Side-chain swaps in a minibinder against an XRE family regulator

The target is an XRE family transcriptional regulator from Eubacterium.

Target sequence: MKSIPTSELLKQLNNANNLDEYFKQNQEYFLDNTISEYLYNVFAEKCLVKSRVFRKAEIDEIYGYQIFSGKKNPSRNTLIAICIGARFTLNEIQSALKIAGYATLYSKSKRDSIIIFGINNSKDVCEINEMLFEQNENTLN

Starting minibinder: MSERERERERERERRYRAYISFLARAEKHLKDALRDESEEEQIKAAGIYLRTLSKFIEFLKEQ

The two are predicted to dock like this:
Amino acid sequence: MKSIPTSELLKQLNNANNLDEYFKQNQEYFLDNTISEYLYNVFAEKCLVKSRVFRKAEIDEIYGYQIFSGKKNPSRNTLIAICIGARFTLNEIQSALKIAGYATLYSKSKRDSIIIFGINNSKDVCEINEMLFEQNENTLN
Amino acid sequence: MSERERERERERERRYRAYISFLARAEKHLKDALRDESEEEQIKAAGIYLRTLSKFIEFLKEQ
Repeated sequence: MKSIPTSELLKQLNNANNLDEYFKQNQEYFLDNTISEYLYNVFAEKCLVKSRVFRKAEIDEIYGYQIFSGKKNPSRNTLIAICIGARFTLNEIQSALKIAGYATLYSKSKRDSIIIFGINNSKDVCEINEMLFEQNENTLN
Repeated sequence: MSERERERERERERRYRAYISFLARAEKHLKDALRDESEEEQIKAAGIYLRTLSKFIEFLKEQ
């Protein structure tokens, strides 16, 4: 993926007289990552075993492979669970949420703060779900 | 039955279903750990199941 400063790309868009021409001239700069592509790349980089991650995330293995192939989009909760099972850092989880078009984890949300606390203390999915359940919040699964 | 009583009954029903759902997941997690994980992970999974079951018993005792 080619890179250009966001401010420069915005400047070109602001000065464009024709949207199609703008797309043709700048297509190589557009983000083309889907959530499935992002997950695939991070899992490859980290040398993660998908089936083990699905087990730790407490999701069905077939459903997990469908997410990675792009056949199904995960819910926000499922995506968070996959990321935690894969031991993503908080920053990586926030990126996954942005790419999938979901609200990132927000510390002023009681439920999200429990999830953030769990991530920062290296808790797994089942432990975070226990914490959520104890606080009368909906679990990830 | 008053509206307040009806709402209290609906809330108890929701909590009951939440316990059943979470217990089922905690049990599955324990079974998976017993099959494929370290003893440390087995103890963790068993602990979560035990704590949840204990809380469920206390919930059932509330009337």

All structures and binding changes described here come from a model's predictions for each variant, and none has been measured.

Once Ser21Pro is introduced, the predicted interaction between binder and target strengthens. Neither residue at this helix 1 position makes a steady target contact, and proline usually strains a helix. The binder's Lys55 now rests against target Glu134, but the contacts offer no clear explanation. This mutant becomes the template, the best design so far, on which further swaps are made.

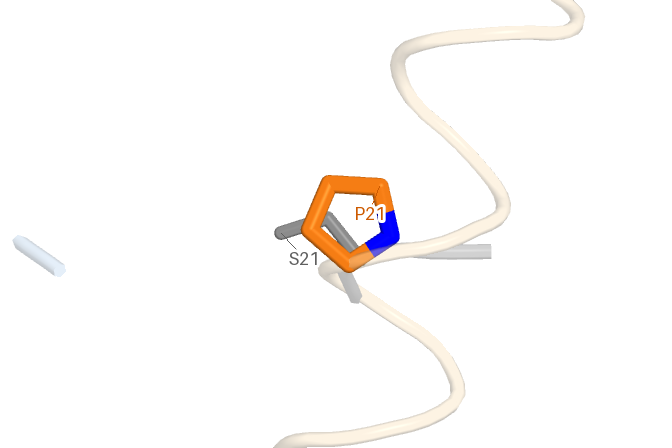
Ser21Pro, with the old side chain gray and the new one orange; target residues, blue in the close-ups, are too distant to be drawn here. The close-ups each come from a single predicted structure, whose polar contacts are dashed; only those that persist from model to model count as bonds in the text.

According to the model, Asp32Leu probably does not alter affinity. The helix 1 aspartate only grazes target Arg55 and the leucine finds no lasting partner, so the negative charge seems to contribute little. The template keeps Asp32.

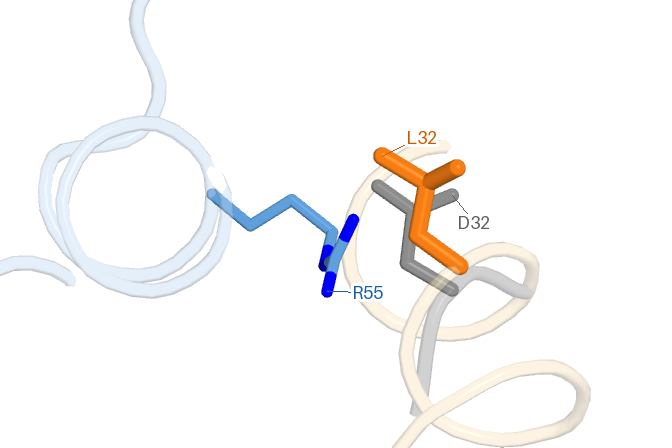
Asp32Leu beside target Arg55.

If the binder takes on Arg15Trp and Phe22Trp, both in helix 1, its engagement is predicted to be severely impaired. In the template, Arg15 lies against target Phe133 and hydrogen bonds to its backbone and to Asn136, while Phe22 nestles among target Asn129, Glu130, Phe133 and Thr139. The mutant cannot be placed on the target with confidence. Lost hydrogen bonds or an oversized ring could each be responsible, and neither swap is kept.

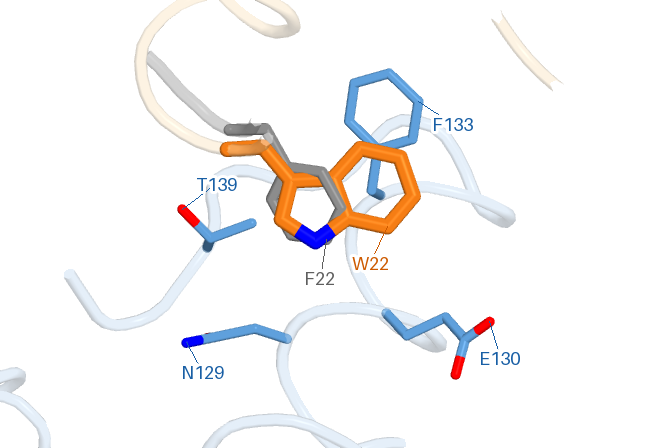
Phe22Trp with target Asn129, Glu130, Phe133 and Thr139.

Next comes Phe22Leu, modelled as probably looser than the template. Leucine still reaches target Phe133 but gives up Asn129, Glu130 and Thr139, and the binder's Ile48 loses touch with target Glu130. A flat ring apparently covers this patch better than a smaller, branched side chain, so Phe22 stays.

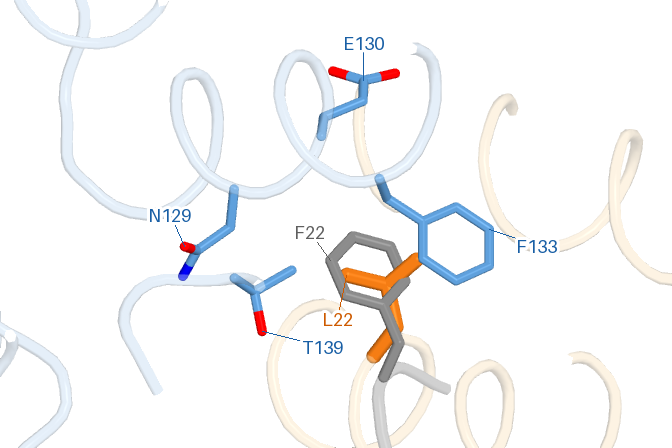
Phe22Leu with target Asn129, Glu130, Phe133 and Thr139.

For Glu37Gln, the computed consequence for complex formation is essentially nil. This glutamate, in the binder's loop, forms salt bridges with target Arg52 and Arg55, whereas glutamine merely brushes Arg55. Such bridges may be worth little when water competes for the charges. The template is unchanged.

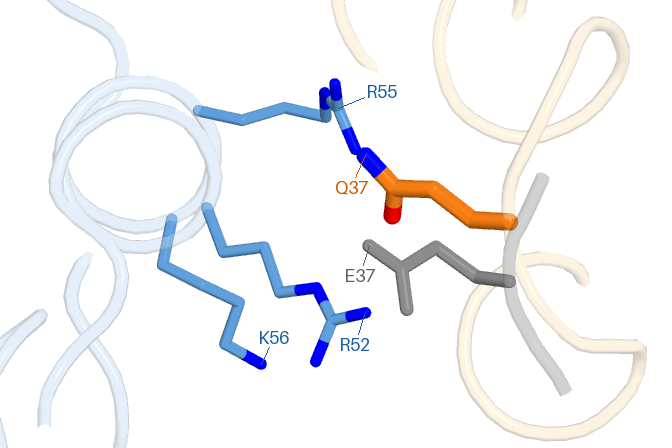
Glu37Gln near target Arg52, Arg55 and Lys56.

Once Tyr19Phe and Ile48Leu are introduced, the predicted interaction weakens sharply. In helix 1, residue 19 loses its hydroxyl but still meets target Phe133. In helix 2, residue 48 keeps target Cys126 and Glu130 but loses Glu127. The hydroxyl or isoleucine's particular branching may matter, but this mutant cannot separate them, and both swaps are dropped.

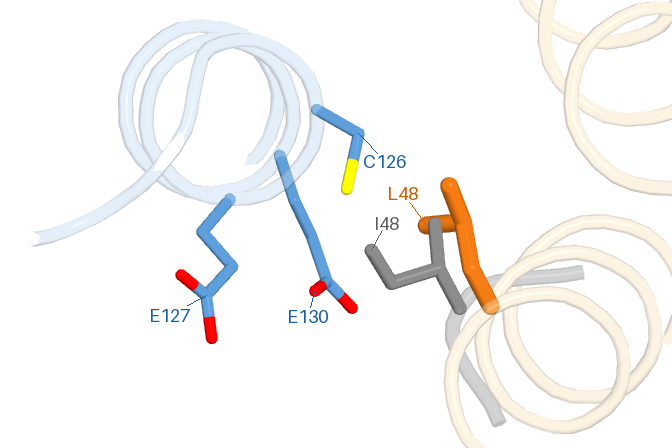
Ile48Leu with target Cys126, Glu127 and Glu130.

By the model's account, Phe22Tyr with His29Asn probably boosts affinity. Tyr22 keeps the old ring's neighbours except target Glu130. Residue 29, in helix 1, leaves target Cys126 to lie against and hydrogen bond with Glu58. An amide is a good donor to a carboxylate, which may explain the gain, although neither swap is tested alone here. Both enter the template.

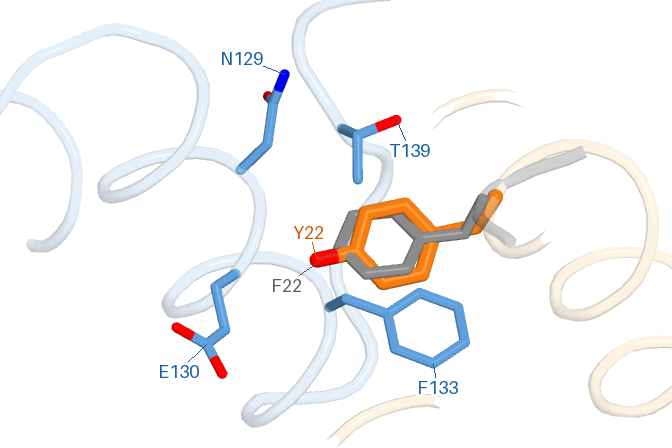
Phe22Tyr with target Asn129, Glu130, Phe133 and Thr139.

If the binder takes on Tyr19Leu and Lys55Arg, its engagement is expected to suffer badly. Leu19 still touches target Phe133, and Arg55, in helix 2, keeps the salt bridge to target Glu134 while also reaching Phe133. However, the binder's Arg15 loses its hold on target Phe133 and Asn136. Either swap might have disturbed this cluster, and neither is retained.

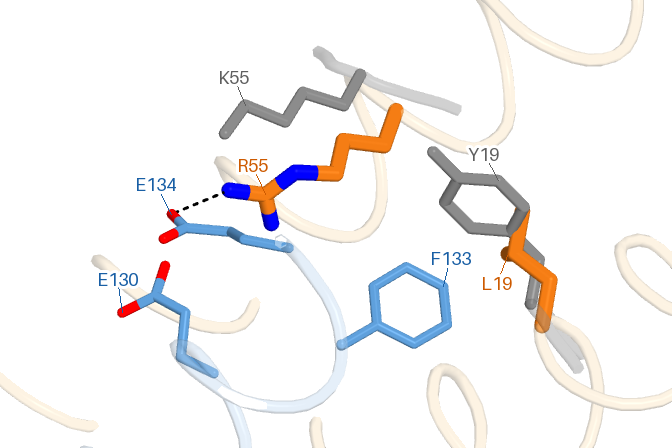
Lys55Arg and Tyr19Leu with target Glu130, Phe133 and Glu134.

Then there is Arg15Gln with Tyr22Phe, predicted to be looser than the template. Phe22 regains target Glu130, but glutamine keeps none of arginine's contacts with target Phe133 and Asn136, perhaps because it is too short. That loss is the likelier cause, though the swaps come together. The template stands.

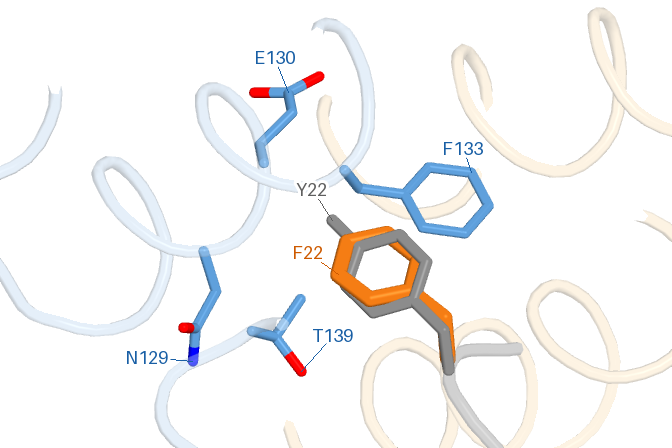
Tyr22Phe with target Asn129, Glu130, Phe133 and Thr139.

For Tyr22Leu with Ile48Ala, the computed consequence is a large loss of binding. Leu22 holds only target Phe133, letting go of Asn129 and Thr139, and Ala48 scarcely reaches target Cys126 and Glu130, where isoleucine sat snugly. The salt bridge from binder Arg25 to target Glu58 also disappears. Shrinking side chains on both helices presumably leaves the interface underfilled, and the mutant is set aside.

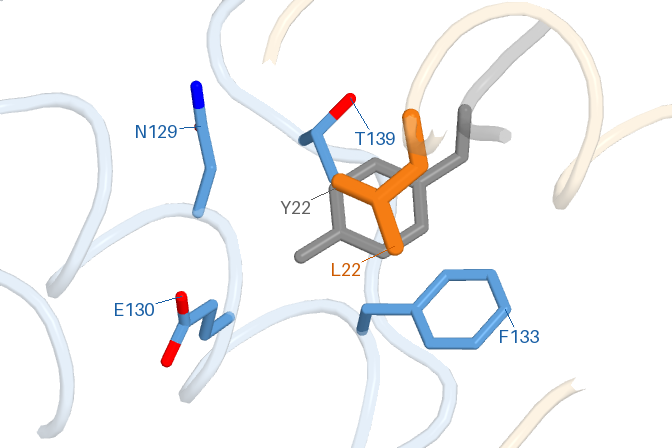
Tyr22Leu with target Asn129, Glu130, Phe133 and Thr139.

Once Tyr22Phe and Ile57Val are introduced, the predicted interaction persists much as before. Phe22 covers the tyrosine's patch plus target Glu130, and residue 57, in helix 2, has no steady target contact in either form. The template stays, and the result points to Arg15Gln as the costly half of the earlier pair.

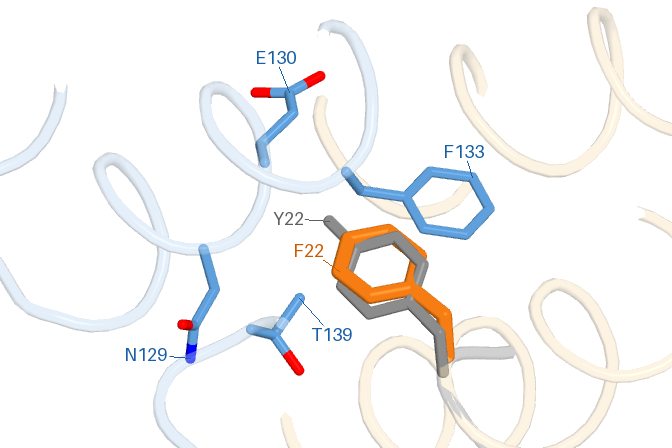
Tyr22Phe amid target Asn129, Glu130, Phe133 and Thr139.

In the model, Ala26Leu with Asp32Leu probably raises affinity. Leu32 now leans on target Arg55, which aspartate only skimmed, while residue 26 has no steady target contact before or after. Asp32Leu alone made no difference in an earlier template, so the gain may depend on Leu26, perhaps through support of helix 1, or on the changed background. Both swaps join the template.

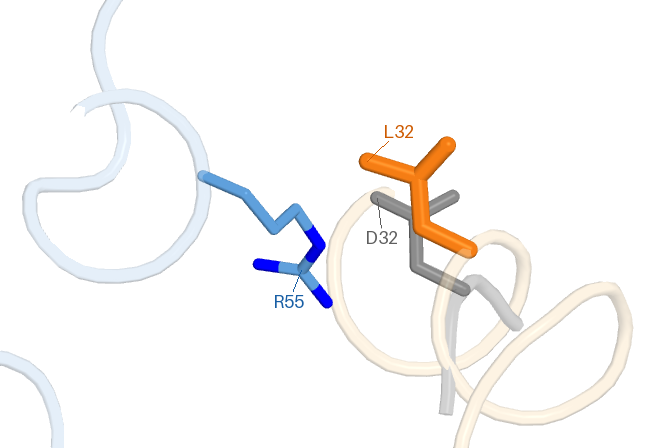
Asp32Leu with target Arg55.

If the binder takes on Ile48Thr and Arg51Leu, both in helix 2, its engagement is predicted to be greatly impaired. The smaller, polar threonine loses target Cys126 and hardly meets Glu130, and leucine cannot replace arginine's salt bridge to that same glutamate. Lost packing and lost charge pairing are both plausible causes. Neither swap is kept.

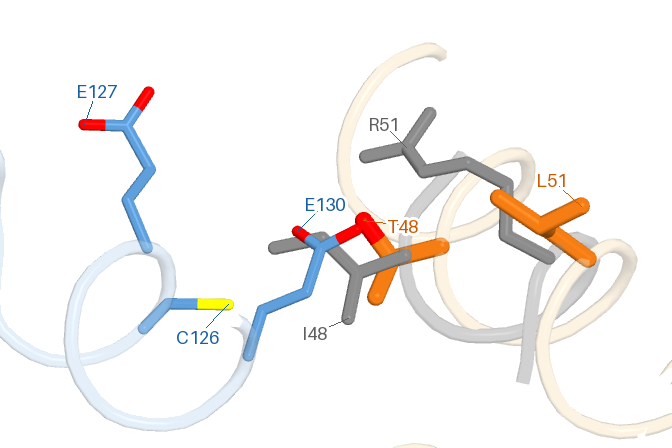
Ile48Thr and Arg51Leu with target Cys126, Glu127 and Glu130.

Now take Tyr22Phe alone, probably indistinguishable from the template in modelled binding. Both rings contact target Phe133 and Thr139, and phenylalanine adds Asn129. The hydroxyl therefore looks dispensable, which suggests that His29Asn supplied the gain when it arrived with Phe22Tyr. The template retains Tyr22.

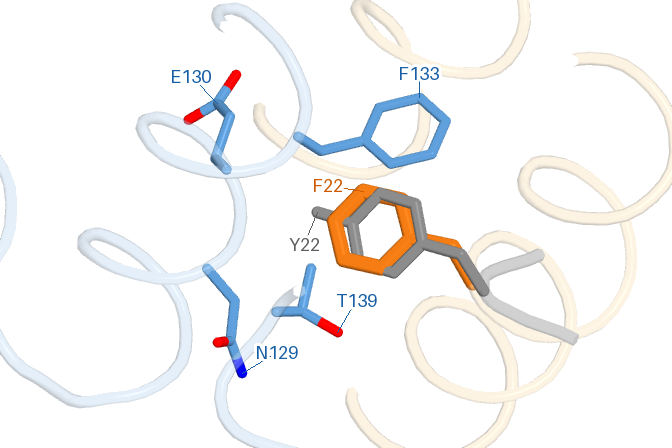
Tyr22Phe beside target Asn129, Glu130, Phe133 and Thr139.

For Tyr19Met, the computed effect on complex formation is a large loss. Methionine still touches target Phe133, as the binder's Thr52 and Lys55 now do too, so the contacts do not explain the drop. Since the mutants carrying phenylalanine or leucine here also fare badly, tyrosine's ring and hydroxyl may both matter, though only methionine is tested alone. Tyr19 stays.

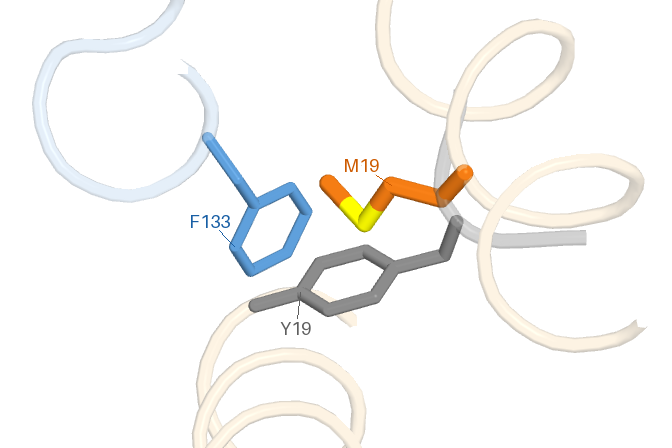
Tyr19Met with target Phe133.

Once Leu32Gln and Lys44His are introduced, the predicted interaction weakens. Gln32 lies against target Arg55 as leucine did. In helix 2, His44 keeps target Glu127 and avoids lysine's close approach to the positive Lys56, but it loses Cys126 and trades the salt bridge with Asp124 for a hydrogen bond. A mostly neutral histidine may suit this acidic patch less well, although Leu32Gln could share the blame. Both swaps are discarded.

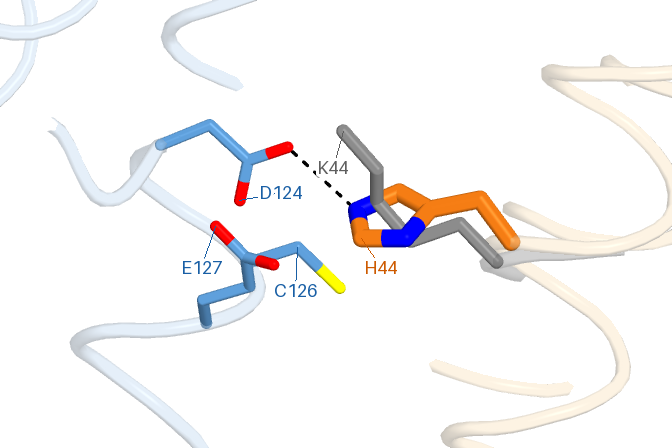
Lys44His with target Asp124, Cys126 and Glu127.

The best design overall carries Ser21Pro, Phe22Tyr, Ala26Leu, His29Asn and Asp32Leu. It is predicted to bind far better than the starting minibinder, with a confidently modelled interface.

Final sequence: MSERERERERERERRYRAYIPYLARLEKNLKLALRDESEEEQIKAAGIYLRTLSKFIEFLKEQ

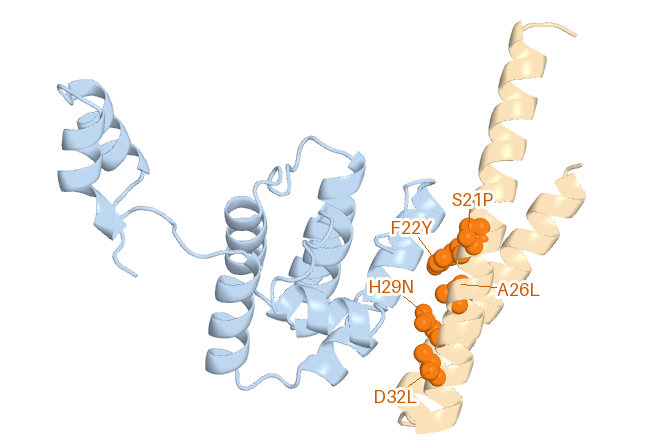
The whole final complex, with the target pale blue, the binder pale orange and the side chains that differ from the start as orange spheres.

The predictions favor a binder that covers the target's surface from Cys126 to Phe133 with well-fitted side chains. On binder helix 1, that means tyrosine at 19 against target Phe133, phenylalanine or tyrosine at 22 spanning Phe133 and Thr139, and probably arginine at 15 to hydrogen bond with the Phe133 backbone and Asn136. Asparagine at 29 appears to suit target Glu58. Proline at 21 and the leucine pair at 26 and 32 are also favored, for less evident reasons.

On binder helix 2, the preferred arrangement is isoleucine at 48 against target Cys126 and Glu130, flanked by Lys44, Arg51 and Lys55, which pair with target Asp124, Glu130 and Glu134 respectively. The evidence for these positions comes only from double mutants.

The predictions argue against replacing binder Tyr19 or putting leucine at 22. Less directly, they disfavor tryptophans at 15 and 22, reshaping Ile48, and removing the positive charges at 15, 44 and 51. The negative charge at binder position 37 and the hydroxyl at 22 appear optional.